Stepwise mutation of a nanobody against thymidine kinase

The target is thymidine kinase from Alphaproteobacteria.

Target sequence: MRGSLEVIAGPMFAGKTSALLKKAREFKDEMVLIKPSFDTRYGICEIKTHDGVAAAAFNLSNTDEILASEAIGKAKAVFFDEIQFFTEPYFGGDIVACIKTLMDRGISIVCCGLDMNWKGEAFEIVSKLKAFADCNTMLKSRCAVCNEPAIYSHKRTGQGASIELGAEELYEPRCAKHFPYSPVYEAVNSSQDEEQGDLFDV

Starting nanobody, numbered sequentially rather than by an antibody scheme: DVQLVESGGGLVQPGGSLRLSCAASESISNFLIMAWYRQGPGEQRELVAVISLDGLTGYADSVKGRFTISRDNAKNMVYLLMSNLRPEDTAVYYCNRLGADPWGQGTQVTVSS

Structure prediction before any mutation:
């Protein structure tokens, strides 16, 4: 039977990794958890959440390693953290095609990641996975300005790469009214020609 | 049920080495991930090292470069080679299927001068 795909998406600080880990624990030793490679390249590293939950994950560099792995081939489920990073320069090969192959082998997949970069532009990998996922879960955070539900990851500097590893301190969650690249922000602020306040008012 | 029996612990001086062994009562060839955990006095059990069926390894930051996990699936054995031991490594060490019940009795490692 073909495996299922679930995608858990949302901005930074939405609890995506905690949600992923809670699902992964239900599989106990019948699952494999994968993160993209980082500067320290060990095969398995700890994943920790802000609530203190920790688990082991494999750091893999390309799709060939995934498809050749006996451990992954015998797993009932494979979990991917930070799926938006499964592209150059952090990861080689077509992860979307790889996931489809694993699913055809009867392996269920759960991915989590950012659906948009700090400019509100969709990550292509996440969009492609959502298009054929059996379940899409969208998590929200709280806007740093007004505490309403937030779907955007605002970069305080307003500069730099669309993807930056380990830069959590550079970001905060924002709602549409308080996110400079949001269509709502433009519409609201274009109707207020004389005020020079903060990013949002309504 | 798979029984896991840890051995090889003991008293060792700082900077010393020990090799821990874990004997499984059944084949470990189908266990996707084997792990070593440790539990210090009054502490929670913590993950120390993991090894996948195909030999990928991972380590806690506190032991990287000092500990090496290995497995011999044919012999149903998992090993932890510990070098450059420190007093902070004092703990009961457990072999496990990545947090699955049941747990063995563990093997005590004591690092003191």
């Amino acid at each position: 039977m073909r495996g299922s795909l679930e995608v858990i998406a949302g901005p930074m600080f939405a609890g995506k990794t905690s949600a992923l880990l809670k699902k992964a624990r239900e599989f106990k030793d019948e699952m494999v958890l994968i993160k993209p490679s980082f500067d320290t390249r060990y095969g398995i590293c700890e994943i920790k959440t802000h609530d203190g939950v920790a688990a082991a994950a494999f750091n893999l560099s390309n799709t060939d390693e995934i498809l050749a792995s006996e451990a992954i081939g015998k797993a009932k489920a494979v979990f991917f953290d930070e799926i938006q990073f499964f592209t150059e320069p952090y990861f080689g090969g077509d992860i979307v095609a790889c996931i489809k192959t694993l699913m055809d082998r009867g392996i269920s997949i759960v991915c989590c990641g950012l659906d948009m970069n700090w400019k509100g532009e969709a990550f292509e990998i996440v969009s492609k996975l959502k298009a054929f996922a059996d379940c899409n879960t969208m998590l929200k955070s709280r806007c740093a300005v007004c505490n309403e539900p937030a779907i955007y990851s605002h970069k305080r500097t307003g500069q730099g790469a669309s993807i930056e590893l380990g830069a959590e301190e550079l970001y905060e969650p924002r709602c549409a009214k308080h996110f400079p690249y949001s269509p709502v922000y433009e519409a609201v602020n274009s109707s207020q020609d004389e005020e020079q306040g903060d990013l949002f008012d309504v | 049920d798979v029984q896991l029996v840890e051995s090889g612990g003991g008293l060792v001086q700082p900077g010393g080495s020990l090799r821990l062994s874990c004997a499984a009562s059944e084949s470990i060839s189908n266990f996707l991930i084997m792990a070593w955990y440790r539990q210090g006095p009054g502490e929670q059990r913590e993950l120390v090292a993991v090894i996948s069926l195909d030999g990928l390894t991972g380590y806690a930051d506190s032991v990287k470069g000092r500990f090496t996990i290995s497995r011999d699936n044919a012999k149903n054995m998992v090993y932890l080679l510990m070098s450059n031991l420190r007093p902070e490594d004092t703990a009961v060490y457990y072999c496990n299927r990545l947090g699955a019940d049941p747990w063995g009795q563990g093997t005590q490692v004591t690092v003191s001068s």

All structures and effects on binding described here are computed predictions, not measurements.

1. T57L+R97N changes two polar residues of the binder. In CDR2, T57 makes a backbone-to-backbone hydrogen bond with target I44, and in CDR3, R97 forms a salt bridge with target D29. Predicted affinity decreases sharply, and the starting design remains the parent. The variant cannot be placed reliably on the target. Losing the charge pair is a plausible cause, though T57L may contribute.

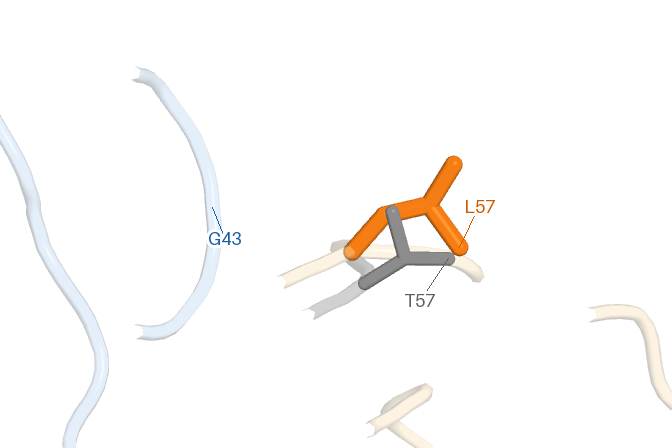
T57L near target G43, with the old side chain in gray, the new one in orange and the target in blue. In every panel, a dashed line is a polar contact in that particular model; the text counts only contacts that most of the models share.

2. S52T+D101N alters CDR2's S52, which rests against target F58, and CDR3's D101, which has no lasting contact. The pair underperforms in silico and is dropped. No dependable binding mode emerges, so it is only a guess that threonine's extra methyl crowds the aromatic ring.

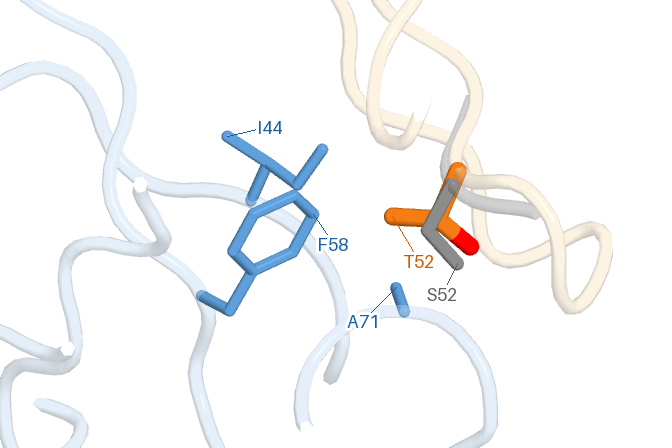
S52T with target I44, F58 and A71.

3. T57Q+R97D returns to the residues that bond to the target's I44 backbone and D29 side chain. The modelled interface deteriorates badly, and the parent stays. The nanobody's placement becomes uncertain. An aspartate facing target D29 would turn attraction into repulsion, although the glutamine's share cannot be separated out.

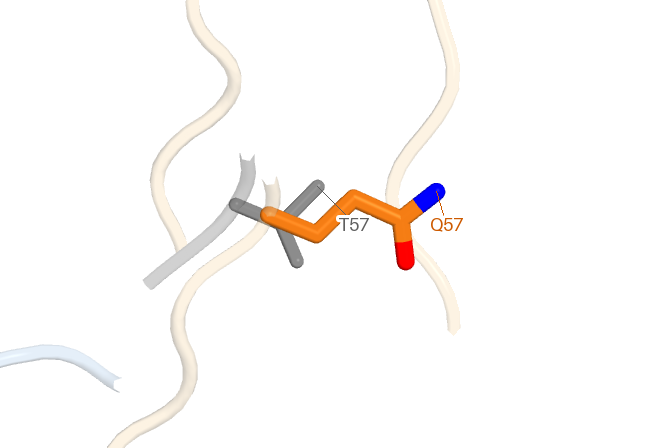
T57Q, with no target residue near enough to be drawn.

4. S29V+R97V replaces CDR1's S29, which grazes target K74, and the arginine paired with target D29. These mutations are expected to reduce affinity and are not kept. Again there is no trustworthy pose. Like asparagine and aspartate, valine cannot form the salt bridge, which suggests that the positive charge matters.

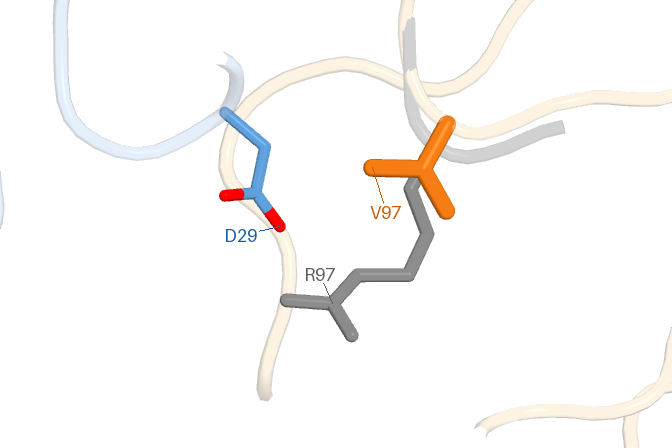
R97V beside target D29.

5. L32I+G99N involves CDR1's L32, nestled among target E30, A71, K74 and A75, and CDR3's G99, which has no regular partner. Predicted affinity increases greatly, and this becomes the parent. I32 keeps the same neighbours, while N99 brushes target G52, V53 and A54. Elsewhere, binder L56 gains contact with target G43 and I44, and framework L47 leaves target A56. The nanobody may be seating itself better, but neither mutation can be credited alone.

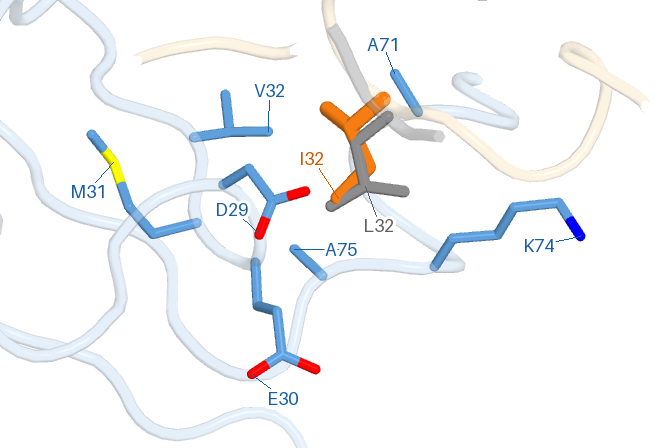
L32I among target residues including E30, A71, K74 and A75.

6. I32L+N99F restores leucine against target E30, A71, K74 and A75, and replaces the asparagine that skims target G52 to A54. Predicted affinity is essentially unchanged, so the parent is retained. L32 adds target M31, and F99 lies against target R25, K28, M31 and A55, but binder L56 loses target G43. Gains and losses may cancel.

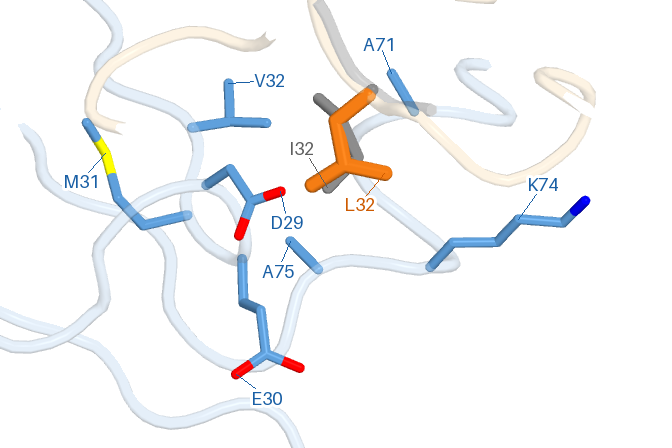
I32L with target E30, M31, A71, K74 and their neighbours.

7. Y59F+D101S removes a hydroxyl from CDR2's Y59, in glancing contact with target I44, and a charge from D101, which has no stable partner. The variant outperforms the parent in silico and replaces it. F59 still only grazes target I44, and S101 stays free, so the contacts do not explain the gain.

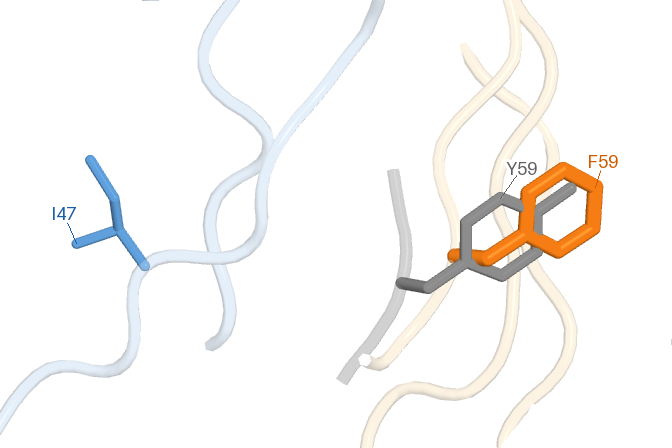
Y59F near target I47.

8. I33S shrinks a CDR1 residue that leans on F58, in a strand of the target. The modelled interface improves, and the mutation is carried forward. S33 hardly reaches that ring, so this single change helps despite giving up hydrophobic contact. Perhaps the smaller side chain lets the neighbouring loops settle more comfortably.

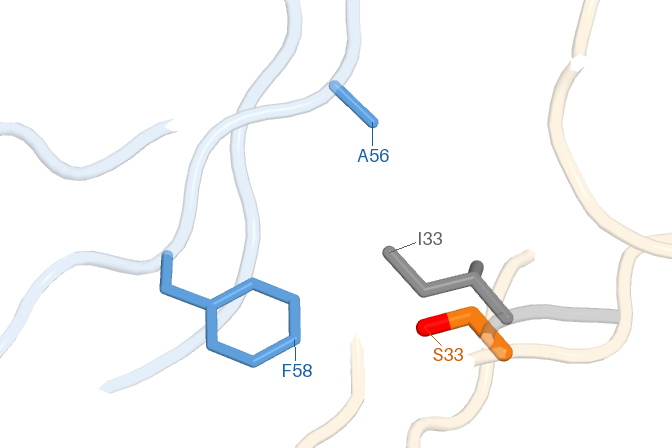
I33S with target A56 and F58.

9. N30A+D54R changes CDR1's N30, which lightly touches target K74, and CDR2's D54. The aspartate hydrogen-bonds to target S69 and the backbone of E70 and A71, though it lies near E70's negative charge. Predicted affinity decreases steeply, and both mutations are discarded. The variant has no well-defined pose. Arginine might seem a match for target E70, but it probably cannot replace a short carboxylate accepting hydrogen bonds at the start of a helix. N30A may add to the loss.

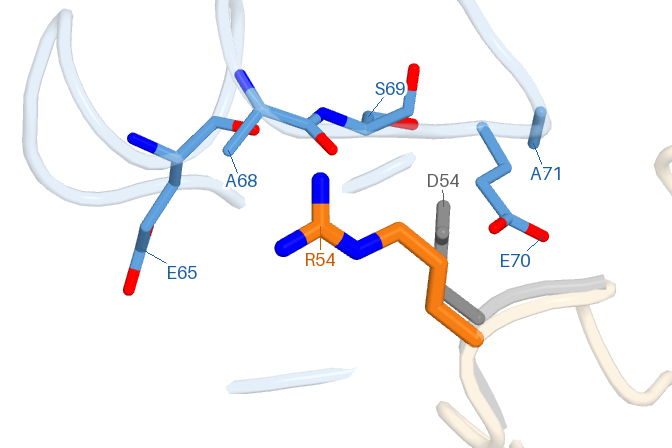
D54R laid onto the parent's pose, with target E65, A68, S69, E70 and A71.

10. L56R+N99G replaces CDR2's L56, which covers target G43, I44 and F58, and N99, which in this parent rests against target K28. The combination underperforms in silico and is set aside. R56 keeps the leucine's partners and adds target L60, and binder D54 gains packing against target A71. However, G99 makes no steady contact, and binder L98 loses target A56. A looser CDR3, or a charge on a hydrophobic patch, could be responsible.

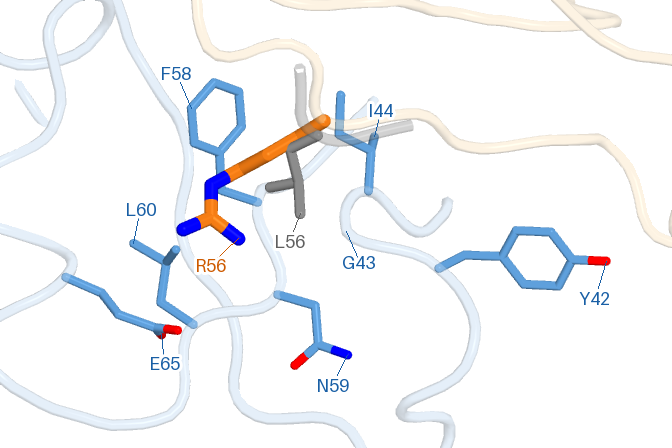
L56R among target residues including G43, I44, F58 and L60.

11. S29Y+I32Y puts two tyrosines into CDR1, where S29 just reaches target K74 and I32 sits among target E30, A71, K74 and A75. This is expected to reduce affinity severely, and the parent stands. No convincing complex is predicted. A ring at position 32 is probably too bulky for the space between the target's loop and helix, though Y29 could also interfere.

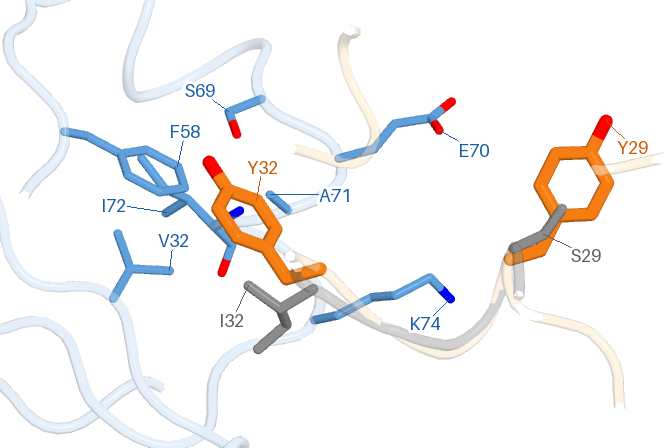
S29Y+I32Y laid onto the parent's pose, near target residues including V32, F58, A71 and K74.

12. L56F+T57P alters adjacent CDR2 residues: L56 lies across target G43, I44 and F58, and T57 bonds to the I44 backbone. The modelled interface deteriorates, and neither mutation is kept. F56 contacts target Y42 and G43, giving up I44 and F58, while P57 only skims I44. The backbone hydrogen bond is gone, plausibly because proline has no amide hydrogen and restricts the chain's shape.

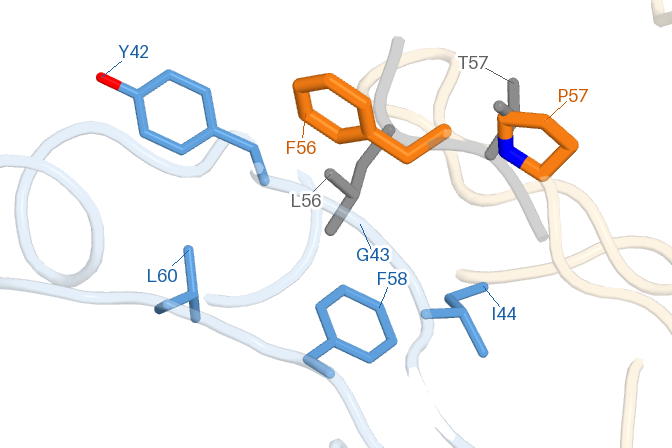
L56F+T57P with target Y42, G43, I44, F58 and L60.

13. I32P changes only the residue lodged against target E30, A71, K74 and A75. A large decrease in predicted affinity follows, leaving the parent in place. The binder no longer docks in a credible way. Proline likely distorts CDR1 and fills the site less well than isoleucine or leucine.

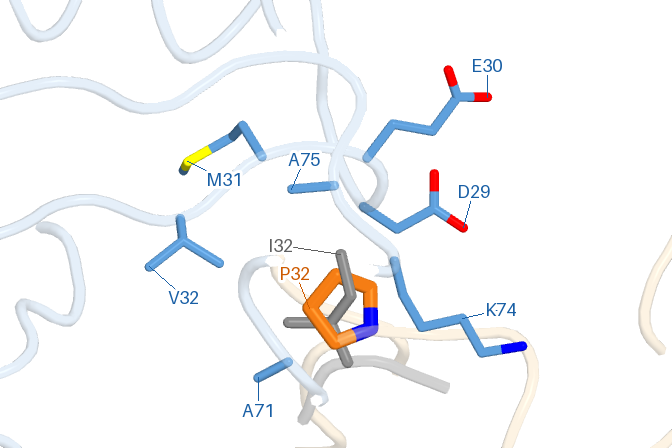
I32P with target E30, A71, K74, A75 and nearby residues.

14. V50L+G58Y enlarges two CDR2 residues facing target I44, which V50 contacts firmly and G58 only faintly. The variant underperforms heavily in silico and is rejected. L50 retains target I44, Y58 meets target I44, C45 and E46 and hydrogen-bonds to E46, and binder I32 gains target V32. Only the contact of binder L98 with target A56 is lost. These changes do not readily explain so large a decline, although extra bulk might shift the binder.

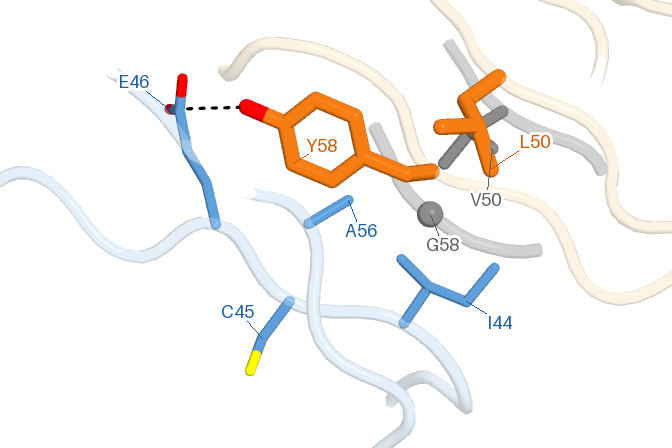
V50L+G58Y with target I44, C45, E46 and A56.

15. I32L+R97F exchanges the isoleucine beside target E30, A71, K74 and A75, and the arginine that lies against target D29 and pairs with its charge. The modelled interface deteriorates markedly, so the parent is unchanged. L32 again adds target M31, and F97 still touches D29 but makes no salt bridge. Since leucine is tolerated in step 6, the missing charge is the likelier cause.

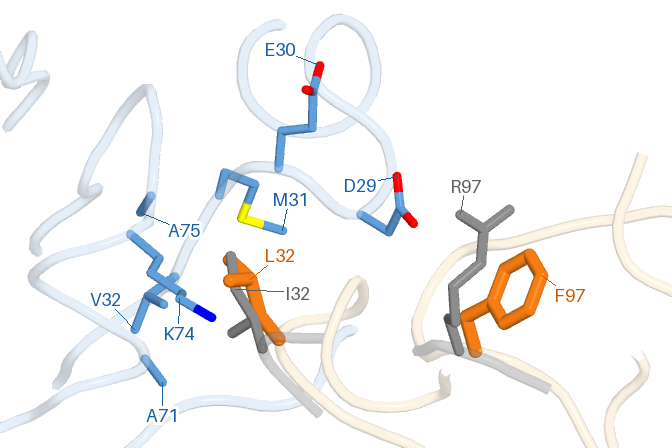
I32L+R97F among target residues including D29, E30, M31 and K74.

16. I32L+N99F repeats step 6 on a parent that now carries I33S+Y59F+D101S. Here I32 contacts target E30, A71, K74 and A75, and N99 contacts target K28. This time predicted affinity decreases, and the pair is not adopted. L32 adds target M31, while F99 spreads over target R25, K28, M31, A54 and A55. The contacts offer no clear reason, but the pair's effect appears to depend on the surrounding sequence.

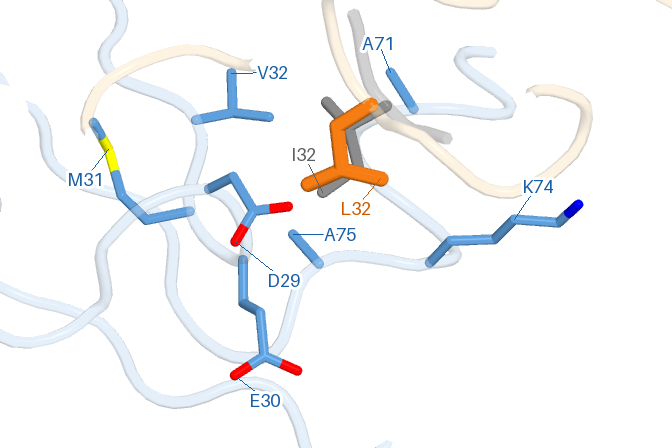
I32L with target D29 to V32, A71, K74 and A75.

The best design comes from step 8. It carries L32I+I33S+Y59F+G99N+D101S, has a confidently modelled interface and far outperforms the starting nanobody in silico.

Final sequence: DVQLVESGGGLVQPGGSLRLSCAASESISNFISMAWYRQGPGEQRELVAVISLDGLTGFADSVKGRFTISRDNAKNMVYLLMSNLRPEDTAVYYCNRLNASPWGQGTQVTVSS

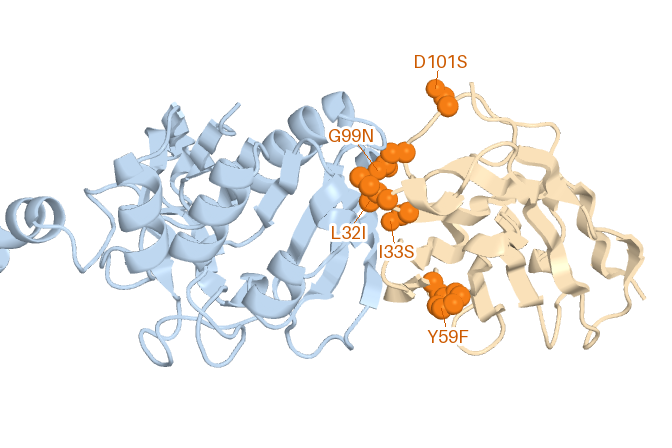
The final complex, with the target in pale blue, the binder in pale orange and the side chains that differ from the start as orange spheres.

Against this target, the predictions favor a branched aliphatic residue at binder position 32, fitted between target E30 and the helix bearing A71 and K74, with serine preferred to isoleucine at 33. In CDR2 they favor keeping D54 for its hydrogen bonds to target S69, E70 and A71, and a backbone at 57 that can bond to target I44. Around these, binder V50, S52 and L56 cover target I44 and F58, and binder L53 lies on the helix. In CDR3 they favor a positive R97 opposite target D29, supported by binder L98, N99 and A100 against target A56, K28 and D29, respectively.

They disfavor proline at binder position 32 and, on the less direct evidence of paired mutations, replacing R97 or D54, putting proline at 57, or adding bulk at 32, 50, 52, 56 or 58. Extra contacts alone are a poor guide to predicted affinity here.